The surface our binder covers has two parts: one face of a helix, where charged side chains give way to small hydrophobic ones, and a neighbouring loop that runs into a strand. It belongs to a PemK/MazF family toxin of a type II toxin-antitoxin system from Photobacterium phosphoreum.

Here is the target: MVSKFDVVLVNLDPSVGKECQKTRPCVVVSPTDLNNKLGTVQIAPLMSAKRGWVFRPVVQNKVESEVAIDQIRAINKTRIIRNLGHLSAEDAEKVQVVLEAFYAR

And here is the starting binder, a 113-residue nanobody: QVQLQESGGGLVQPGGSLRLSCAASGTISFLIYAGWYRQAPGKERELVASIIISGKINYAESVEGRFTISRDNVKNTLYLQMNSLKPEDTAMYYCRDIIRSSWGQGTQVTVSS

Folding the sequences together gives this model.
Amino acid sequence: MVSKFDVVLVNLDPSVGKECQKTRPCVVVSPTDLNNKLGTVQIAPLMSAKRGWVFRPVVQNKVESEVAIDQIRAINKTRIIRNLGHLSAEDAEKVQVVLEAFYAR
Amino acid sequence: QVQLQESGGGLVQPGGSLRLSCAASGTISFLIYAGWYRQAPGKERELVASIIISGKINYAESVEGRFTISRDNVKNTLYLQMNSLKPEDTAMYYCRDIIRSSWGQGTQVTVSS
């Protein structure tokens, strides 16, 4: 069960399994209803190194981080190691506004 | 990477008007979602008005009908027209880029007789 705007820890290297146990926090950006029906979800990585790009909202996730809307990708749910929580309502709104603006006609 | 500079604050009598400006500058000064916040002495900073690039606007109940937020996309400038000012509007007013969580240094508005 993965909801939109959850923060999830994702295994970046599942094909190698044991070579690198690197994980990266990501924001779930796909709709909750779709997440419940599909084997995949769409995520945007959290970046602690801020670039200041206008399409990367700044959110609080242990440390202040950018949500990389420009790097959204689909992942298999099996890559999710654990759920770390949810964005605050304020931060979720930032992400939603940028999603709409980034993909607007 | 965005710098925000407020101006237009001052001392005004009750019922008066002020227009605040917030000039955005820097490498990427374009604003998607921005707003005005205020902080009165001893109180928490609160949202006054916000505007999204689509044109969607939100106002605090306490200022709706009296304040108008607007933006000039050519100048990358955010405005707050404040009419019918009351003593309770006395506060430091801050411009914020909500997306990037950047703040200006603030401009003081004082409403007193």
């Amino acid at each position: 069960m993965v909801s939109k705007f959850d923060v999830v820890l994702v295994n970046l290297d599942p094909s190698v399994g044991k070579e690198c146990q690197k994980t990266r926090p990501c924001v779930v950006v796909s709709p909750t209803d779709l997440n419940n029906k599909l084997g995949t979800v769409q995520i945007a990585p959290l970046m602690s190194a801020k670039r200041g790009w206008v399409f990367r909202p700044v959110v609080q996730n242990k440390v202040e981080s950018e949500v990389a809307i420009d790097q959204i990708r689909a992942i298999n749910k099996t890559r999710i190691i654990r759920n770390l929580g949810h964005l605050s309502a304020e931060d979720a709104e930032k992400v939603q506004v940028v999603l709409e603006a980034f993909y607007a006609r | 990477q965005v710098q925000l500079q407020e101006s237009g604050g001052g001392l005004v009598q009750p019922g008066g008007s002020l227009r605040l400006s917030c000039a955005a500058s820097g490498t990427i000064s374009f604003l998607i979602y921005a707003g005005w916040y205020r902080q009165a002495p001893g109180k928490e900073r609160e949202l006054v008005a916000s505007i999204i690039i689509s044109g969607k606007i939100n106002y605090a109940e306490s200022v709706e009908g009296r304040f108008t937020i607007s933006r000039d996309n050519v100048k990358n400038t955010l405005y707050l027209q404040m009419n019918s000012l009351k003593p309770e509007d006395t506060a430091m007013y801050y411009c914020r880029d909500i997306i990037r969580s950047s703040w200006g240094q603030g401009t003081q508005v004082t409403v007193s007789s």

Numbering is sequential along each chain and follows no antibody scheme. At the start, CDR1 lies against the target's W53, V54, F55, V97 and A101, CDR2 touches V97, and CDR3 spans the loop, strand and helix. Every structure and effect we discuss is computed, with no experiment to confirm it. Each variant is made from, and compared with, the best design so far, which we call the parent sequence.

We begin with Y to W at position 33 and S to N at position 101, and predicted binding is stronger. In CDR1, tyrosine touches only the target's V97, whereas the broader tryptophan also covers E93 and K94. In CDR3, asparagine keeps the contact with target V58 and adds a hydrogen bond to E64. Either gain may offset the hydrogen bond lost between binder I98 and target K94. Both edits carry forward.

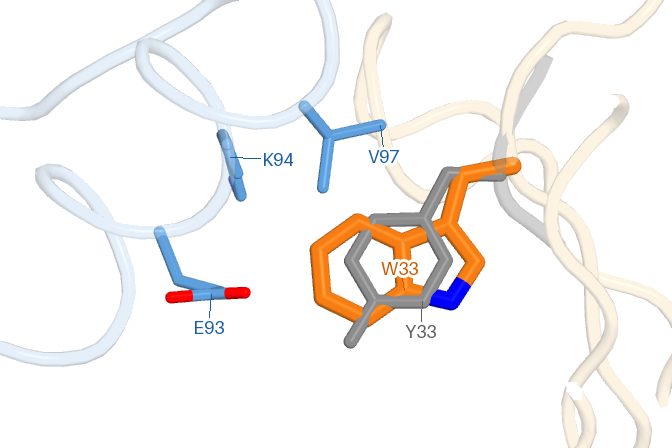
Y to W at position 33, with the old side chain gray, the new one orange, and target E93, K94 and V97 blue. Throughout, dashed lines are the polar contacts of just the one model drawn; the text counts only contacts that most of the models share.

Next comes I to D at position 28, which makes predicted binding stronger. Isoleucine rests on the target's W53 and V54. Aspartate gives up W53 but hydrogen bonds to the V54 backbone, suggesting that a polar partner suits this part of the loop. Binder F30, nearby in CDR1, eases away from V54, and D28 joins the parent sequence.

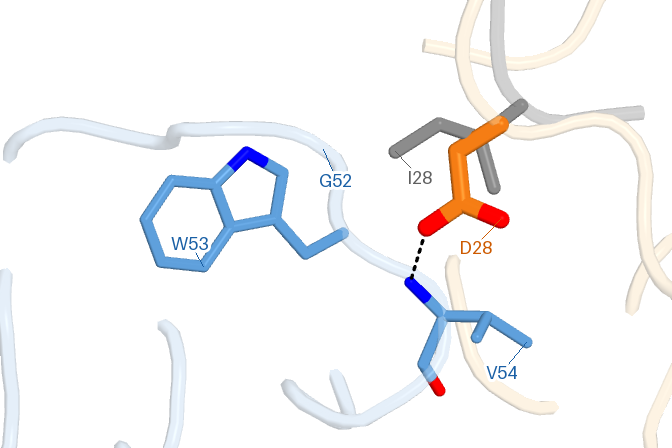
I to D at position 28, beside target G52, W53 and V54.

With R to Y at position 100, predicted binding is much weaker. This CDR3 arginine lies along target G52, W53 and V54 and hydrogen bonds to the G52 backbone. The variant cannot be placed reliably; perhaps a rigid ring cannot follow the loop as arginine does.

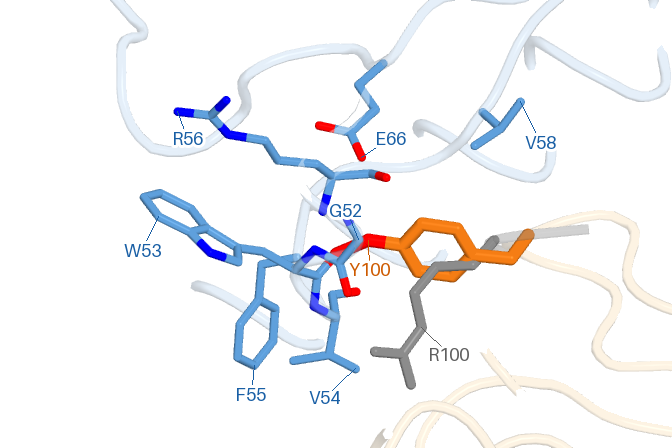
R to Y at position 100, with the target loop from G52 to R56.

Now take F to I at position 30, I to L at position 32 and I to A at position 57. Predicted binding is weaker. In CDR1, leucine keeps target V54 and A101 but loses F55, a possible cost. Position 30 only grazes V54 either way, and position 57, in CDR2, makes no lasting contact.

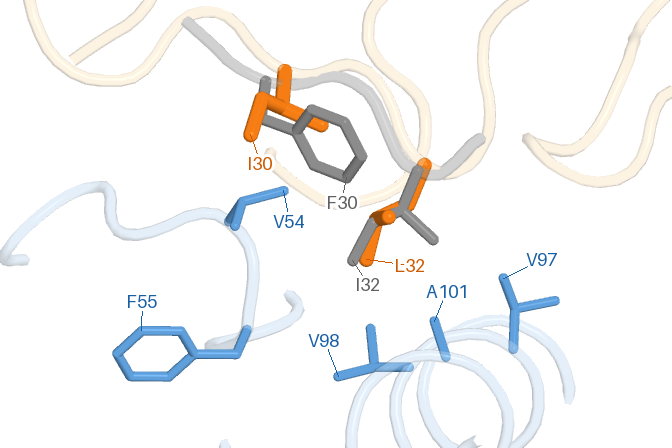
I to L at position 32 and F to I at position 30, near target V54, F55 and A101.

Pairing F to I at position 30 with W to L at position 33 gives much weaker predicted binding. Isoleucine settles onto target V54, but leucine leaves E93 and K94 and scarcely reaches V97, which binder I99 also loses. Thinner coverage of the helix is a plausible cause, though neither edit is isolated here.

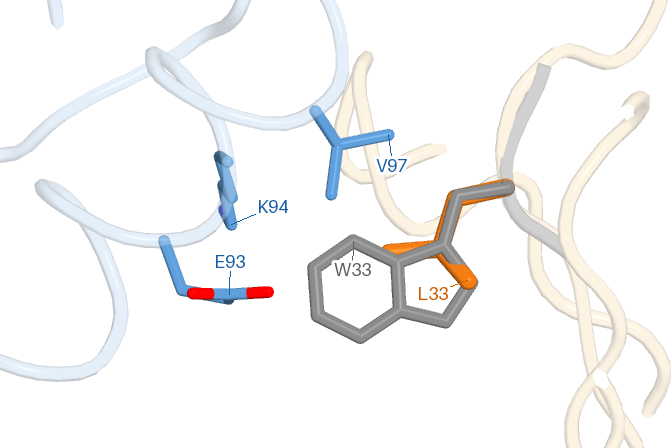
W to L at position 33, facing target E93, K94 and V97.

The next variant has I to V at position 52, I to T at position 99 and N to L at position 101. Its predicted binding is much weaker. The shorter valine only brushes target V97. Threonine keeps the backbone hydrogen bond to V58 but loses K94 and V97, and leucine cannot hydrogen bond to E64. Binder R96 also loses its salt bridge to target E90. New packing by binder F30 and I32 apparently cannot compensate.

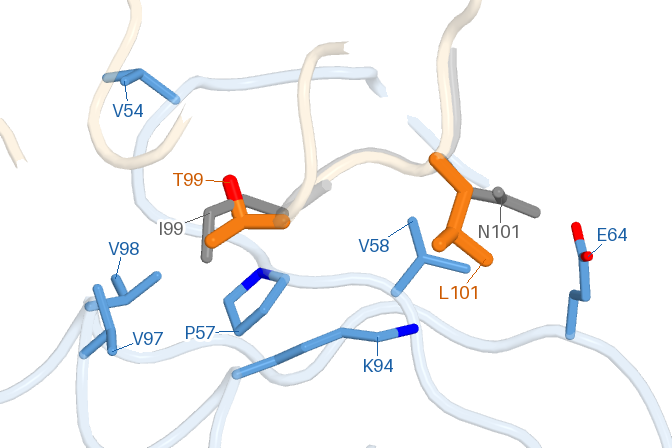
I to T at position 99 and N to L at position 101, with target P57, V58, E64, K94 and V97.

For D to S at position 28 with R to L at position 100, predicted binding comes out much weaker. Serine has no stable contact, and leucine touches only target G52. Both hydrogen bonds to the loop backbone disappear, and either loss could matter.

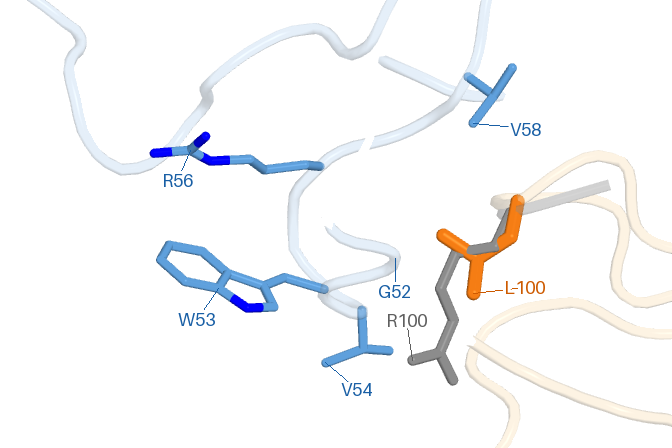
R to L at position 100, beside target G52, W53 and V54.

Then we have I to L at position 32, I to Y at position 52 and I to A at position 57. Predicted binding is stronger. In CDR2, tyrosine retains target V97 and extends to E93, adding packing and a hydrogen bond. Leucine this time keeps V54, F55 and A101 and adds V98, while alanine stays clear of the target. The edits at 32 and 57 also appear in an earlier, less favored variant, which points toward the tyrosine, but that variant differs at position 30 too. All three enter the parent sequence.

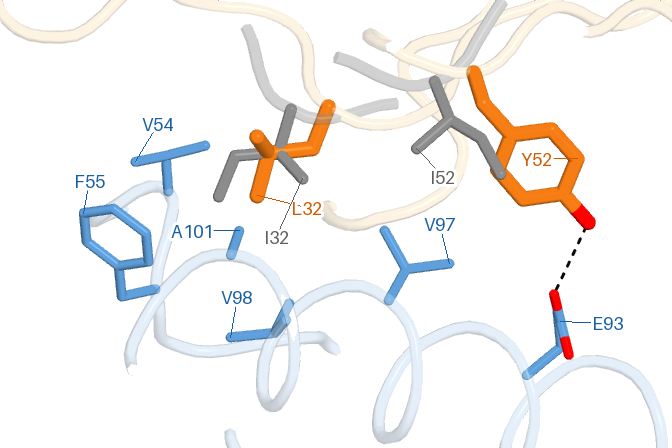
I to L at position 32 and I to Y at position 52, with target F55, E93, V97 and V98.

What about F to I at position 30 alone? Predicted binding is much weaker, and no dependable pose emerges. Phenylalanine only skims target V54, so the contacts do not explain this.

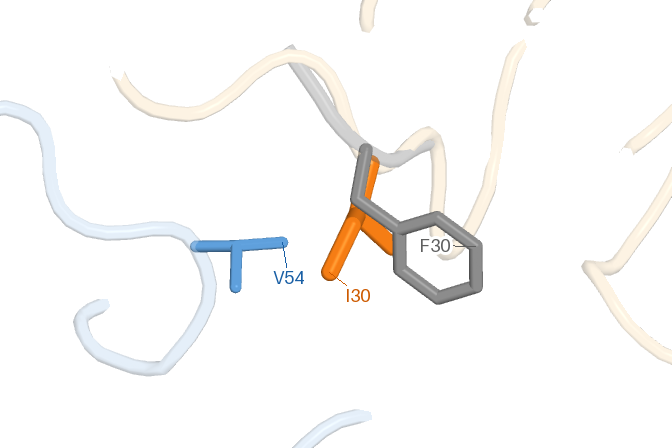
F to I at position 30, overlaid on the parent's pose near target V54.

Now come W to N at position 33, Y to N at position 52 and R to N at position 96, and predicted binding is far weaker. The binder sits differently: N33 touches target A101 instead of E93, K94 and V97, and the other two asparagines find no consistent partner. The hydrogen bond to E93 and the salt bridge to E90 are gone. Short, neutral amides probably cannot cover this helix as the larger side chains do.

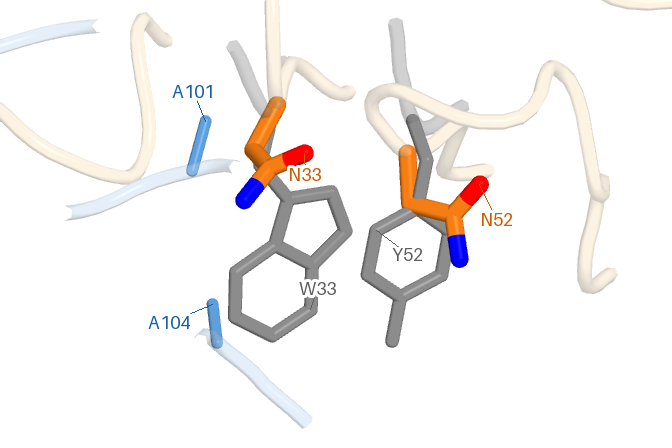
W to N at position 33 and Y to N at position 52, with the parent overlaid on the new pose near target A101 and A104.

Combining F to I at position 30, W to L at position 33 and N to D at position 101 leaves predicted binding much weaker. The placement is uncertain. Leucine offers the helix less surface than tryptophan, and aspartate could repel target E64, but the edit at 30 already causes a large drop by itself.

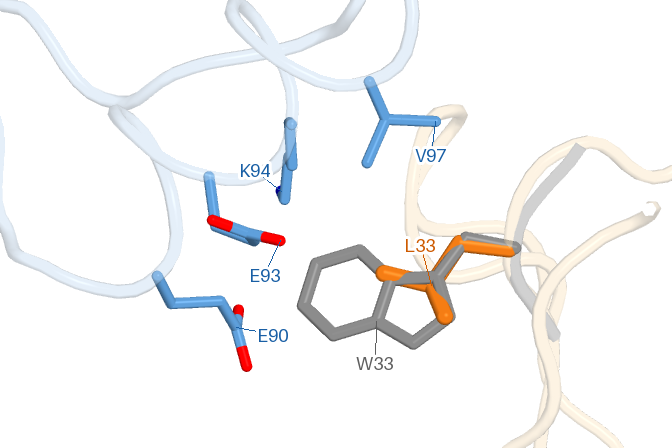
W to L at position 33, overlaid on the parent's pose beside target E90, E93, K94 and V97.

Consider D to Q at position 28, R to K at position 100 and N to G at position 101. Predicted binding is far weaker. Lysine trades the hydrogen bond to target G52 for bonds to the W53 and R56 backbone and a salt bridge with E66. However, glutamine touches V54 without bonding to it, glycine gives up V58 and E64, and binder L32 slips off target F55 and V98. Together, these losses seem to outweigh the new polar contacts.

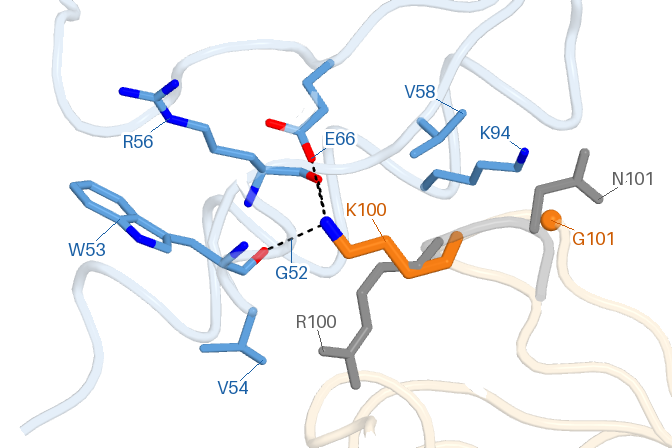
R to K at position 100 and N to G at position 101, with target G52, W53, R56, V58 and E66.

With D to V at position 28, W to R at position 33 and I to D at position 99, we get much weaker predicted binding. No trustworthy pose results, so we reason from the parent. Valine's side chain cannot hydrogen bond to target V54, arginine brings positive charge near K94, and aspartate would put a charge among the hydrophobic P57, V97 and V98. Any of these could hurt.

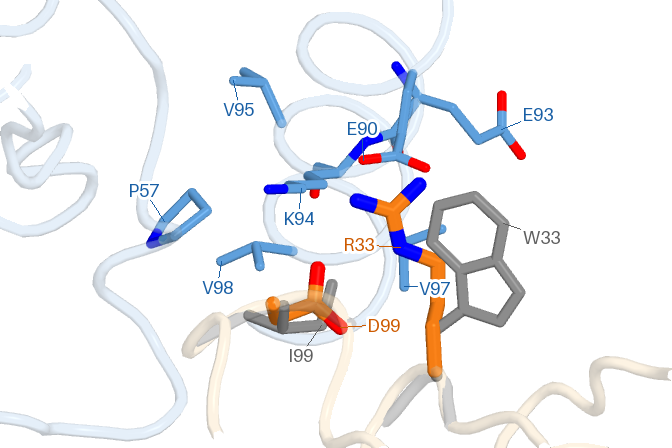
I to D at position 99 and W to R at position 33, overlaid on the parent's pose with target P57, K94, V97 and V98.

Next are F to I at position 30, R to I at position 96 and R to Y at position 100. Predicted binding is far weaker, and the pose is unresolved. Isoleucine cannot replace the salt bridge to target E90, but its share is unknown, since each of the other edits has already been costly alone.

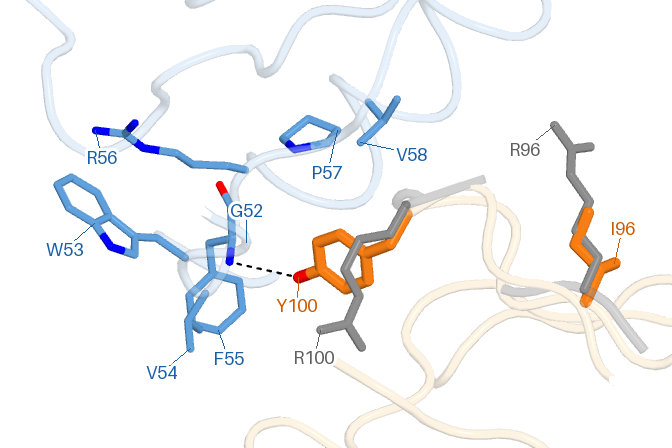
R to Y at position 100 and R to I at position 96, with target residues G52 through V58.

After K to R at position 56, predicted binding is essentially unchanged. Neither side chain at this CDR2 position engages the target steadily, and the charge is conserved. The parent sequence keeps its lysine.

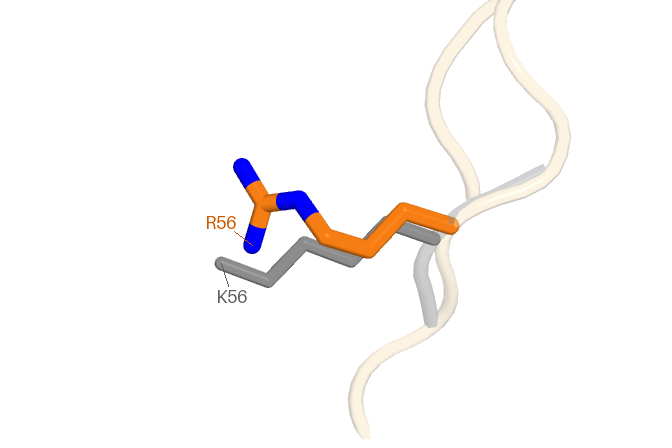
K to R at position 56, with no target residue near enough to show.

Take D to L at position 28, F to L at position 30 and L to K at position 32: predicted binding is much weaker. The binder's placement is too uncertain to read new contacts. Leucine at 28 lacks the group that bonds to the target's V54 backbone, and lysine is probably a poor match for the hydrophobic patch of V54, F55, V98 and A101.

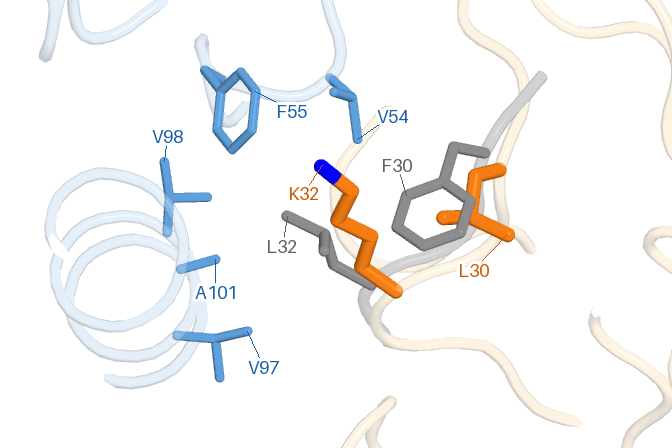
L to K at position 32 and F to L at position 30, overlaid on the parent's pose with target V54, F55, V98 and A101.

Now we have S to P at position 29, F to I at position 30 and N to R at position 58. Predicted binding is stronger. Binder positions 29, in CDR1, and 58, in CDR2, have no persistent target contact before or after, and position 30 still only grazes target V54, so their contacts offer no explanation. Proline might restrain CDR1 in a shape that tolerates isoleucine, but that is conjecture. All three edits carry forward.

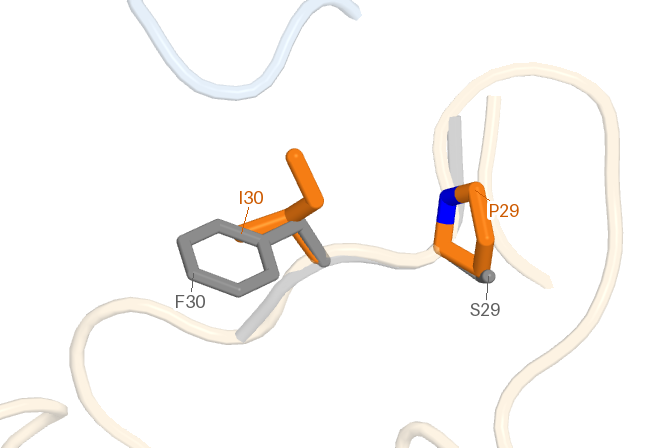
F to I at position 30 and S to P at position 29, with no target residue near enough to show.

With L to W at position 32, W to I at position 33 and N to R at position 101, predicted binding is far weaker. No reliable pose is found. Tryptophan may crowd the space leucine fills between target F55 and V98, isoleucine may fall short of E93 and K94, and arginine may be too long for the site beside V58 and E64.

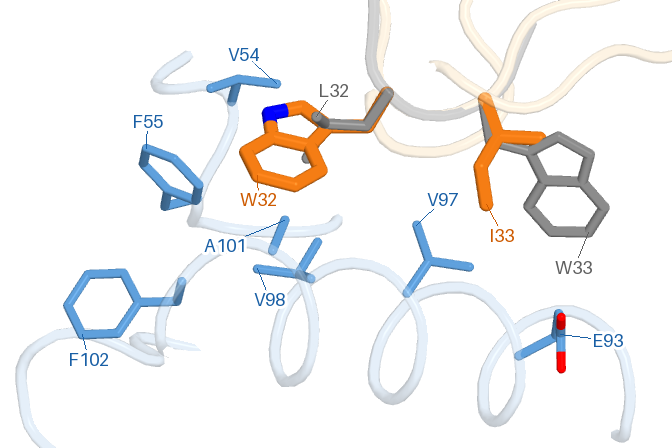
L to W at position 32 and W to I at position 33, overlaid on the parent's pose with target F55, E93, V97, V98 and A101.

The best design overall is therefore the variant that introduces P29, I30 and R58, on top of D28, L32, W33, Y52, A57 and N101. Its predicted binding is much stronger than the starting binder's, and its interface is modelled with confidence.

Here is its sequence: QVQLQESGGGLVQPGGSLRLSCAASGTDPILLWAGWYRQAPGKERELVASIYISGKARYAESVEGRFTISRDNVKNTLYLQMNSLKPEDTAMYYCRDIIRNSWGQGTQVTVSS

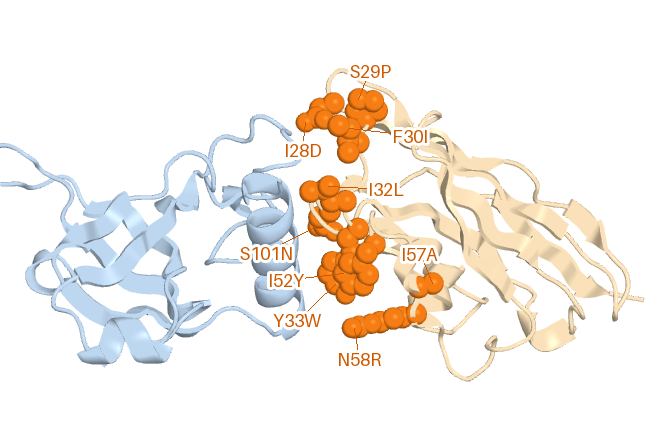
The final complex, with the target pale blue, the binder pale orange, and side chains that differ from the start as orange spheres.

So what does this target want? On the helix, the predictions favor broad aromatic side chains: binder W33 over target E93 and K94, and binder Y52 resting on V97 while hydrogen bonding to E93. Binder R96 adds a salt bridge to target E90. Between helix and loop, they favor medium hydrophobic side chains, with binder L32 against target V54, F55, V98 and A101, and binder I99 against P57, K94, V97 and V98. Along the loop and strand, they favor well placed hydrogen bonds: binder D28 to the V54 backbone, R100 to the G52 backbone, and N101 to E64.

The predictions argue against replacing binder R100, shrinking positions 33 or 52, putting charge at 32 or 99, or giving up the hydrogen bonds at 28 and 101, though most of that evidence comes from combined edits. Position 30 calls for care despite its slight contact: isoleucine there is strongly disfavored alone, and is favored only in the company of P29 and R58.